Target, an alpha-carbonic anhydrase domain-containing protein from Vibrio (possibly a single domain of it): MKFFIALTIAVCSFATHASQQTTLDPQTLIRVASGWSGEGMYLFTHEGHKYPGCNQSKFVIKKHHPLFSELVSMSLSAYHAKSKVALRVDGCEGNPNYSVNVVALDLVD

Starting design, a 65-residue minibinder: QPAFTDTQNKLFAAMNRKGFFEQADEYERIVVERPELSQDEVFEILLQSDNEEFREFVRKARAAQ

Computed backbone of the complex, before any changes:
């Protein structure tokens, strides 16, 4: 009986890792920020995302992203042009940044 | 794990839209680190800002409730 309970708890512990990428409806960037922390460039929108546990309007492009410089350049261009971006996102970074991870960005209208 | 409410997310977004960046970052810290505080208690903290324009923004947001 004791070993059954331990195995059940261990199995439940392994159930949590499916990455859930989604592309958000096109949105306008209301703020871009770099240099506040070491993890990348922050993007902010009004409509945001729906990931629980994160700041709904806050996103991060991680600096180790293979296309970091490209995504930053596209973000700056969209910000200055007031163009909408479609953000493909993957997960909440949690403490201390509470930002959703940006894996792709399309410039749209 | 604390979640931002719709009201908190809207207030945070409004701060960023108006250019209150340091204040928005402080607000985020308070929401995350002090989830036991009521919204009124958080407003009292924000009203201690040395930025007069931000204090007026907070007063309007509090009145609109």
């Amino acid at each position: 009986m004791k070993f059954f309970i331990a195995l059940t708890i261990a199995v439940c512990s392994f159930a949590t890792h499916a990455s859930q990428q989604t592309t958000l409806d096109p949105q306008t960037l209301i703020r871009v920020a770099s240099g506040w922390s070491g993890e990348g460039m922050y993007l902010f929108t009004h409509e945001g995302h729906k990931y629980p546990g994160c700041n709904q309007s806050k996103f991060v492009i991680k600096k180790h992203h293979p296309l970091f410089s490209e995504l930053v350049s596209m973000s700056l261009s969209a910000y200055h042009a007031k163009s909408k971006v479609a953000l493909r996102v993957d997960g909440c970074e949690g403490n201390p940044n509470y930002s959703v991870n940006v894996v792709a960005l399309d410039l749209v209208d | 794990q604390p979640a931002f409410t719709d009201t908190q997310n809207k207030l945070f977004a409004a701060m960023n839209r108006k250019g209150f960046f340091e204040q928005a970052d402080e607000y985020e810290r308070i929401v995350v680190e002090r989830p036991e505080l009521s919204q009124d208690e958080v407003f009292e903290i924000l009203l201690q800002s040395d930025n007069e324009e931000f204090r007026e923004f907070v007063r309007k947001a509090r009145a609109a409730q």

The site on the target combined strands and loops. The strands supplied two hydrophobic side chains, Ile30 and Phe44, and two positively charged ones, Arg31 and Lys58. The loops supplied His46, a continuous stretch of Gly53, Cys54, Asn55, Gln56 and Ser57, and further along the chain Gly94, Asn97 and Tyr98.

All structures and outcomes here came from a structure prediction model, not from measurement, and real binding may differ. Each round applied one or more mutations to the working design, meaning the best-ranked binder up to that point. At first this was the starting design, which the model could not place on the target with confidence.

## Round 1: positions 12, 13, 17 and 25

The binder received glutamate in place of Phe12, glycine in place of Ala13 and methionine in place of Arg17, all in helix 1, plus glutamate in place of Asp25 in helix 2. With no dependable starting pose, the old residues had no known partners.

The variant ranked lower and was dropped. Its placement was also uncertain, so contacts could not explain the result, although glycine generally destabilizes a helix.

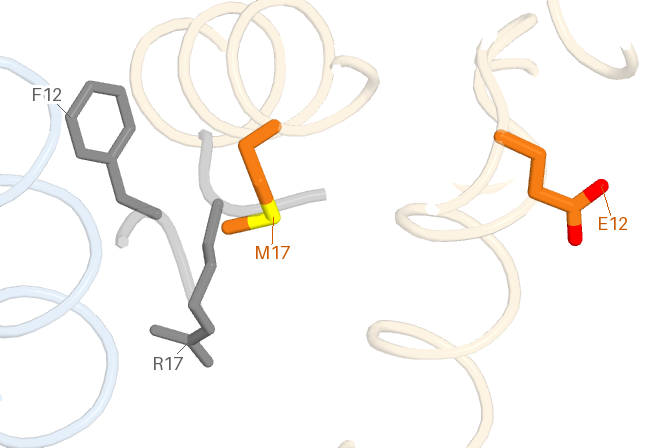
Glutamate in place of Phe12 and methionine in place of Arg17, with the old binder overlaid on the new pose; old side chains are gray, new ones orange and target residues blue, though none is near enough to appear here. These views use one predicted model apiece and draw its polar contacts as dashes; a bond that most other predictions lack is treated as absent in the text.

## Round 2: positions 1, 4, 21 and 28

The binder's N-terminal loop took methionine in place of Gln1 and alanine in place of Phe4, while helix 2 took methionine in place of Phe21 and isoleucine in place of Glu28. What the original four touched was unknown.

This combination also ranked below the starting design, and no reliable pose emerged. It removed two aromatic rings and a charge at once, so no single loss could be blamed.

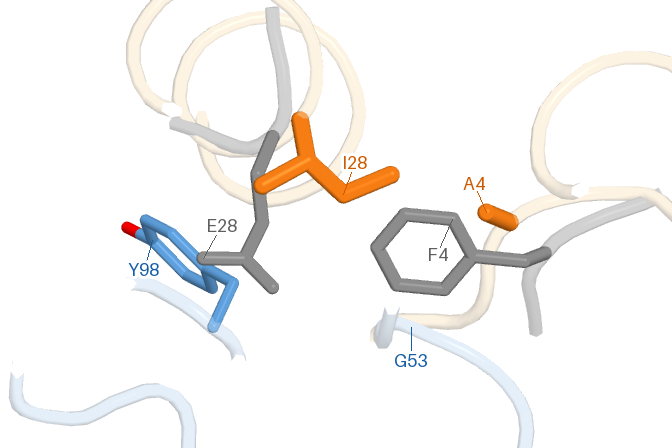
Isoleucine in place of Glu28 and alanine in place of Phe4, with the old binder overlaid on the new pose and target Gly53 and Tyr98 drawn.

## Round 3: position 25

A single mutation in helix 2 put glutamine in place of Asp25, which had no established contact.

The ranking stayed about level, and the mutation was not kept. Gln25 rested against target Trp36. A longer, neutral side chain can plausibly lie along an aromatic ring more easily than aspartate, but the contact brought no clear advantage.

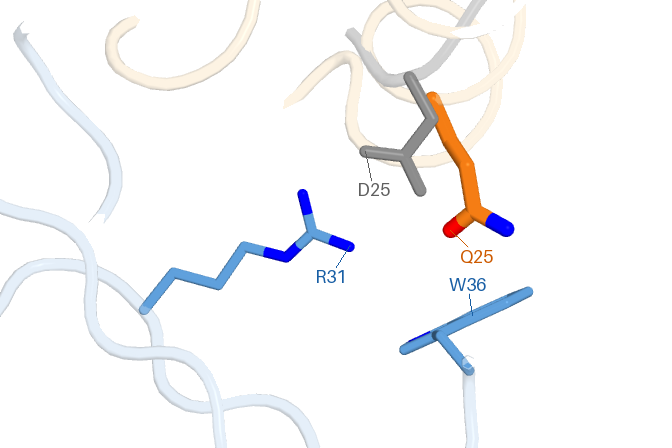
Glutamine in place of Asp25, shown with target Arg31 and Trp36.

## Round 4: position 16

Helix 1 received arginine in place of Asn16, exchanging a short amide with no assigned partner for a long, positive side chain.

The design ranked lower, so Asn16 stayed. Added positive charge might suit a site containing target Arg31 and Lys58 poorly, but the pose was too uncertain to confirm that.

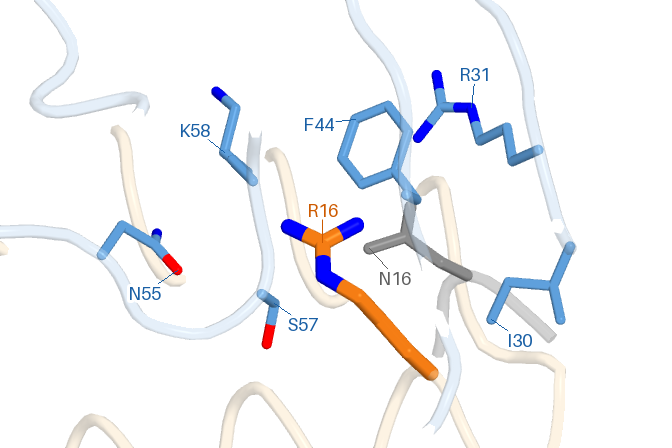
Arginine in place of Asn16, shown with target Ile30, Arg31, Phe44, Asn55, Ser57 and Lys58.

## Round 5: positions 9, 13, 16 and 21

This round put glutamine in place of Asn9, asparagine in place of Ala13 and glutamate in place of Asn16 in helix 1, with glutamine in place of Phe21 in helix 2. None of the old residues had a defined contact.

A lower ranking left the working design unchanged. The variant was more polar, but the model found no convincing position for it, and the cause remained open.

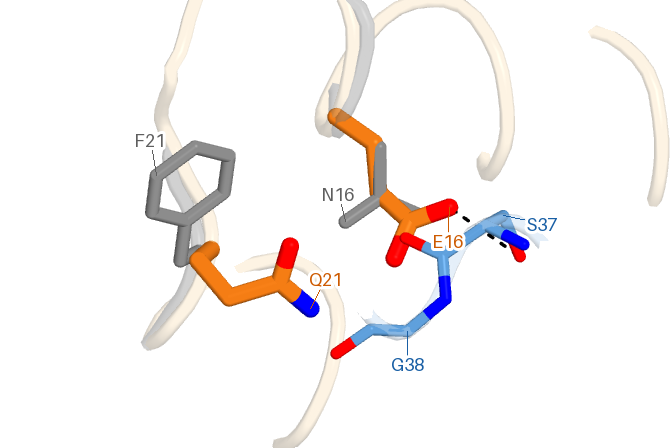
Glutamate in place of Asn16 and glutamine in place of Phe21, with the old binder superimposed on the new pose and target Ser37 and Gly38 drawn.

## Round 6: position 4

The N-terminal loop took aspartate in place of Phe4, whose ring had no known partner on the target.

This variant ranked lower and was set aside. Trading a large nonpolar ring for a small charged group may have removed useful packing surface, though there was no trustworthy pose in which to check.

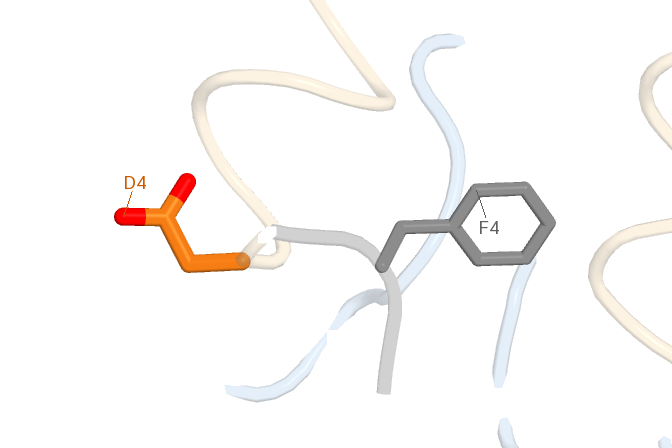
Aspartate in place of Phe4, with the old binder overlaid on the new pose and no target residue near enough to draw.

## Round 7: positions 12, 13, 17 and 21

Helix 1 received glutamine in place of Phe12, methionine in place of Ala13 and threonine in place of Arg17, and helix 2 received alanine in place of Phe21. The contacts of the original residues were unresolved.

Together the mutations ranked lower, and none was carried forward. The binder again lacked a settled position, leaving no structural explanation.

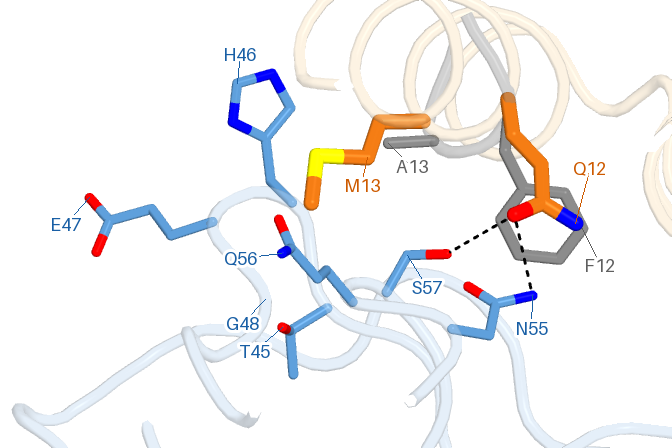
Methionine in place of Ala13 and glutamine in place of Phe12, shown with target Thr45 to Gly48 and Asn55 to Ser57.

## Round 8: position 12

Glutamate in place of Phe12, part of round 1, was now tried alone. The helix 1 ring still had no identifiable partner.

On its own the mutation ranked lower, and Phe12 was retained. The pose remained doubtful, but the result suggested that this exchange of a hydrophobic residue for an acidic one could have contributed to the drop in round 1.

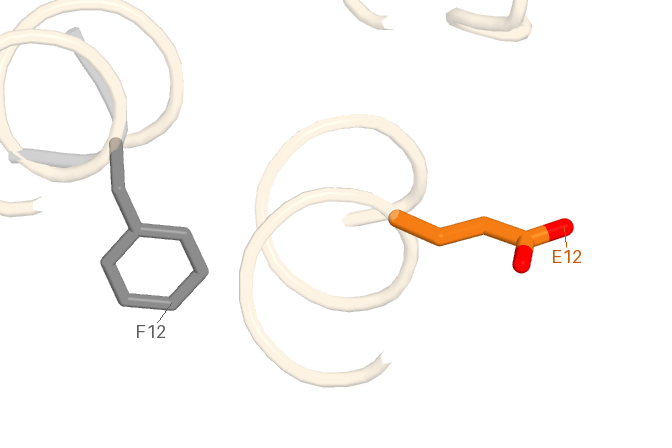
Glutamate in place of Phe12, with the old binder superimposed on the new pose and no target residue within drawing range.

## Round 9: position 4

The binder's loop took glutamine in place of Phe4, whose contacts were still undefined.

The two designs ranked about equally, so the starting design stayed. Gln4 only grazed target Asn55. A neutral amide seemed better tolerated here than aspartate had been, perhaps because it carried no charge or reached further.

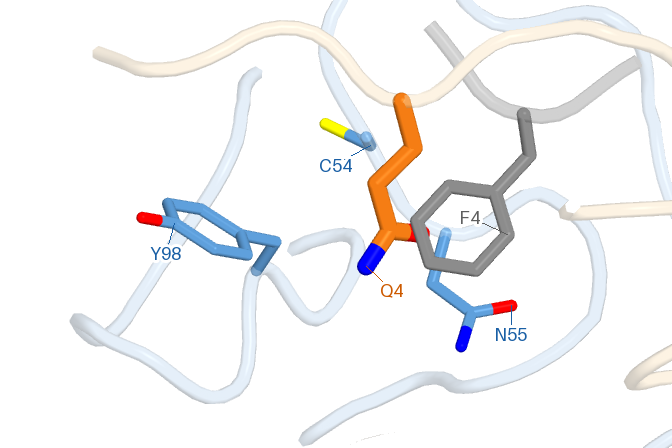
Glutamine in place of Phe4, shown with target Cys54, Asn55 and Tyr98.

## Round 10: position 25

Helix 2 received tryptophan in place of Asp25, a large aromatic for a small acid with no known partner.

There was little change in rank, and the mutation was not adopted. The model could not place this variant reliably. As with glutamine, a very different side chain at position 25 made little difference to the starting design.

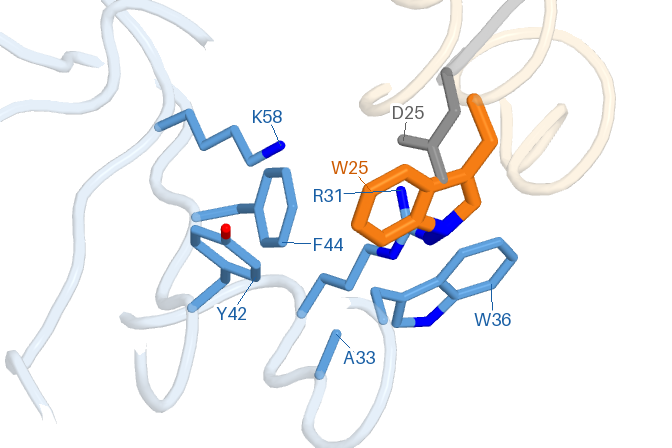
Tryptophan in place of Asp25, shown with target Arg31, Ala33, Trp36, Tyr42, Phe44 and Lys58.

## Round 11: position 3

The N-terminal loop took glutamine in place of Ala3, for which no contact had been established.

The variant ranked higher and became the working design. Gln3 lay against target Gly53, and contacts could now be read elsewhere along the binder too. Glycine leaves its backbone exposed, so the longer side chain may have found a surface there that alanine could not reach.

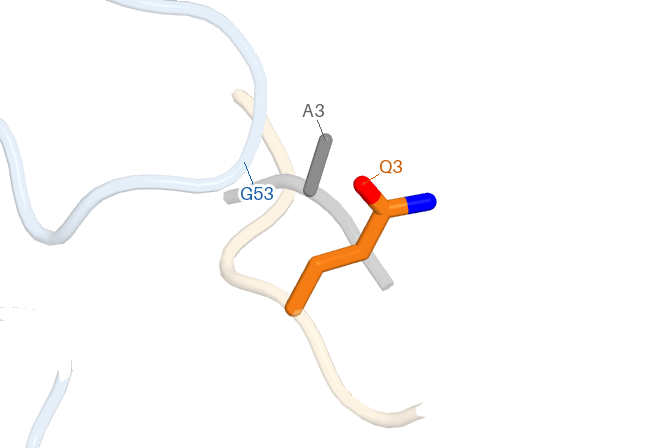
Glutamine in place of Ala3, shown with target Gly53.

## Round 12: position 4

With Gln3 present, the loop received tyrosine in place of Phe4. The phenylalanine had packed against target Cys54, Asn55 and Tyr98, and its backbone had formed a hydrogen bond with the backbone of target Gly53.

Adding the hydroxyl lowered the ranking, so Phe4 stayed. Tyr4 kept the same packing partners, but the backbone hydrogen bond disappeared, as did the contact between binder Glu28 and target Lys58. In this particular design, accommodating tyrosine may have nudged the binder out of alignment.

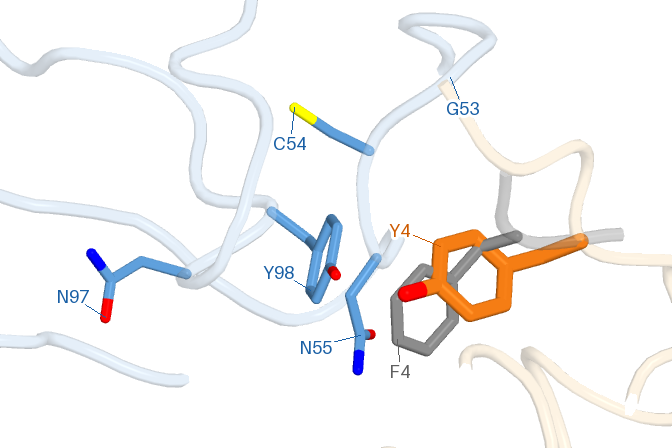
Tyrosine in place of Phe4, shown with target Gly53, Cys54, Asn55, Asn97 and Tyr98.

## Round 13: positions 4, 12, 13 and 16

Tyrosine in place of Phe4 was combined with three helix 1 mutations: leucine in place of Phe12, lysine in place of Ala13 and tyrosine in place of Asn16. Phe4 had the contacts just described, and Phe12 had rested on target Phe44, Asn55 and Lys58. Ala13 had only brushed target Ile30, His46 and Ser57, while Asn16 had hydrogen-bonded to target Arg31 and touched target Phe44.

This set ranked higher, and all four mutations entered the working design. The pose shifted. Tyr16 packed against target Phe44 and Ser57 and hydrogen-bonded to target Asn55, Lys13 hydrogen-bonded to target Gln56, and Leu12 made only light contact with target Asn55. Tyr4 held the backbone bond to target Gly53 and lay against target Cys54 and Asn55, while binder Glu28 lost its packing against target Lys58.

One reading was that the smaller leucine made room for Tyr16 to become the aromatic partner of target Phe44. Since Tyr4 alone had ranked lower, the gain probably depended on the helix mutations, but none could be credited individually.

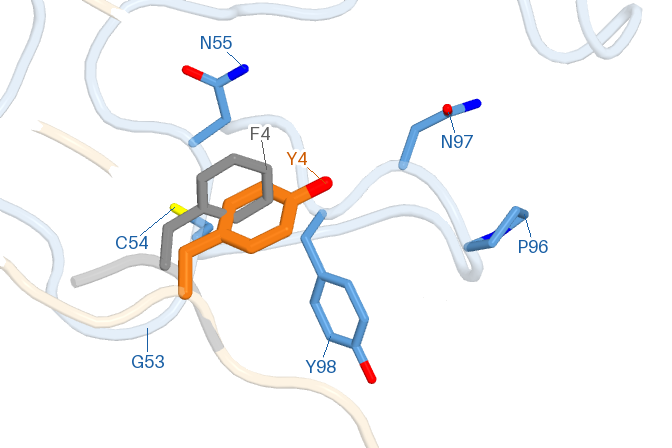
Tyrosine in place of Phe4, shown with target Gly53 to Asn55 and Pro96 to Tyr98.

## Round 14: position 2

The loop received phenylalanine in place of Pro2. The proline had sat against target Tyr98 and hydrogen-bonded to it through the binder's backbone.

The ranking rose, and Phe2 was carried forward. It packed against target Tyr98 without the hydrogen bond. Contact between two aromatic rings probably outweighed that loss, and removing proline may also have let the loop adjust.

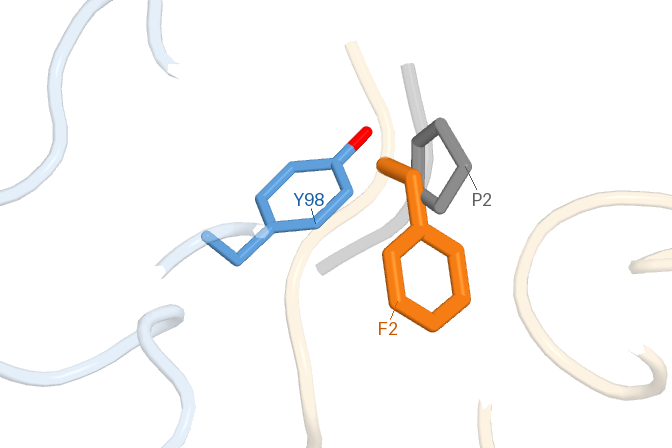
Phenylalanine in place of Pro2, shown with target Tyr98.

## Round 15: positions 9, 13, 21 and 40

The mutations were phenylalanine in place of Asn9 and alanine in place of Lys13 in helix 1, isoleucine in place of Phe21 in helix 2, and serine in place of Asp40 in helix 3. Asn9 had hydrogen-bonded to the backbone of target Cys54 and Gln56 and packed against the latter. Lys13 had bonded to target Gln56, Phe21 had rested on target Ile30 and Arg31, and Asp40 had made no consistent contact.

The variant ranked far lower and was discarded. The model could no longer place the binder with confidence. Phenylalanine and alanine side chains cannot replace the hydrogen bonds of Asn9 and Lys13, which offered a likely explanation, although the other two mutations could also have contributed.

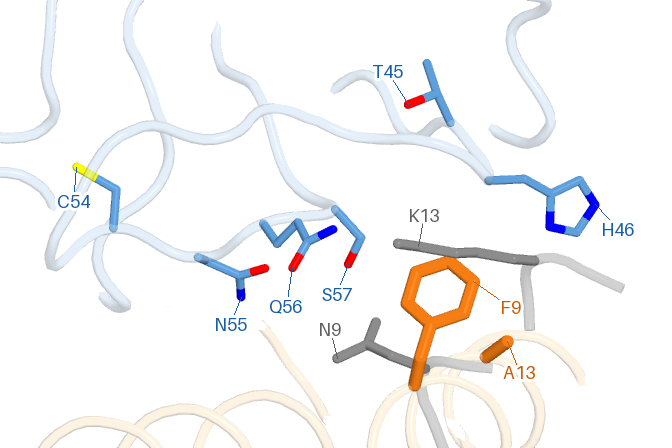
Phenylalanine in place of Asn9 and alanine in place of Lys13, shown with target Thr45, His46 and Cys54 to Ser57.

## Round 16: position 4

Phenylalanine in place of Tyr4 restored the original loop residue. In the working design, the tyrosine had packed against target Cys54, Asn55 and Tyr98 and shared a backbone hydrogen bond with target Gly53.

The rank was essentially unchanged, so Tyr4 remained. Phe4 kept those contacts and also packed against target Gly53, while binder Lys13 lost its bond to target Gln56. The ring and backbone therefore appeared to matter more than the hydroxyl.

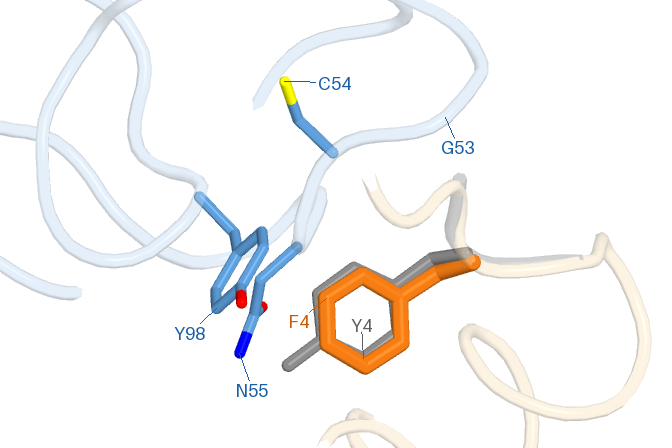
Phenylalanine in place of Tyr4, shown with target Gly53, Cys54, Asn55 and Tyr98.

## The best design

The best design came from round 14. It ranked far higher than the start, had a confidently predicted interface, and carried six new residues: Phe2, Gln3, Tyr4, Leu12, Lys13 and Tyr16.

Final sequence: QFQYTDTQNKLLKAMYRKGFFEQADEYERIVVERPELSQDEVFEILLQSDNEEFREFVRKARAAQ

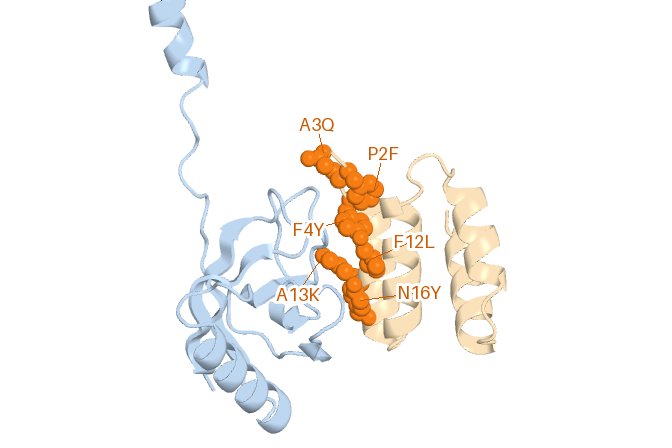
The whole final complex, with the target in pale blue, the binder in pale orange and side chains that differ from the start as orange spheres.

## What the predictions favored

The predictions favored a binder loop laid against target Gly53 to Asn55 and Tyr98, with an aromatic ring at position 2 and glutamine at 3, each supported by a single mutation. Position 4 added a backbone hydrogen bond and a ring, with phenylalanine and tyrosine about equal in the final setting.

In helix 1, the favored arrangement paired hydrogen-bonding side chains, Asn9 and Lys13, with the target loop around Gln56. It also set Tyr16 against target Phe44 and Asn55, with leucine at 12. Phe21 in helix 2 supplied a ring for target Ile30 and Arg31. Support for these choices came from grouped mutations.

Several inherited residues completed the modelled interface. Binder Asp25 and Glu28 formed salt bridges with target Arg31 and Lys58 respectively, and Glu28 also bonded to target Asn55. Binder Arg17 packed against target His46, and Val32 against target Tyr98. Their individual value was not tested in this pose.

The predictions argued against stripping the polar side chains at 9 and 13 together with the ring at 21. With less certainty, because they were tried before a pose had emerged, aspartate at 4, glutamate at 12 and arginine at 16 were also choices to avoid.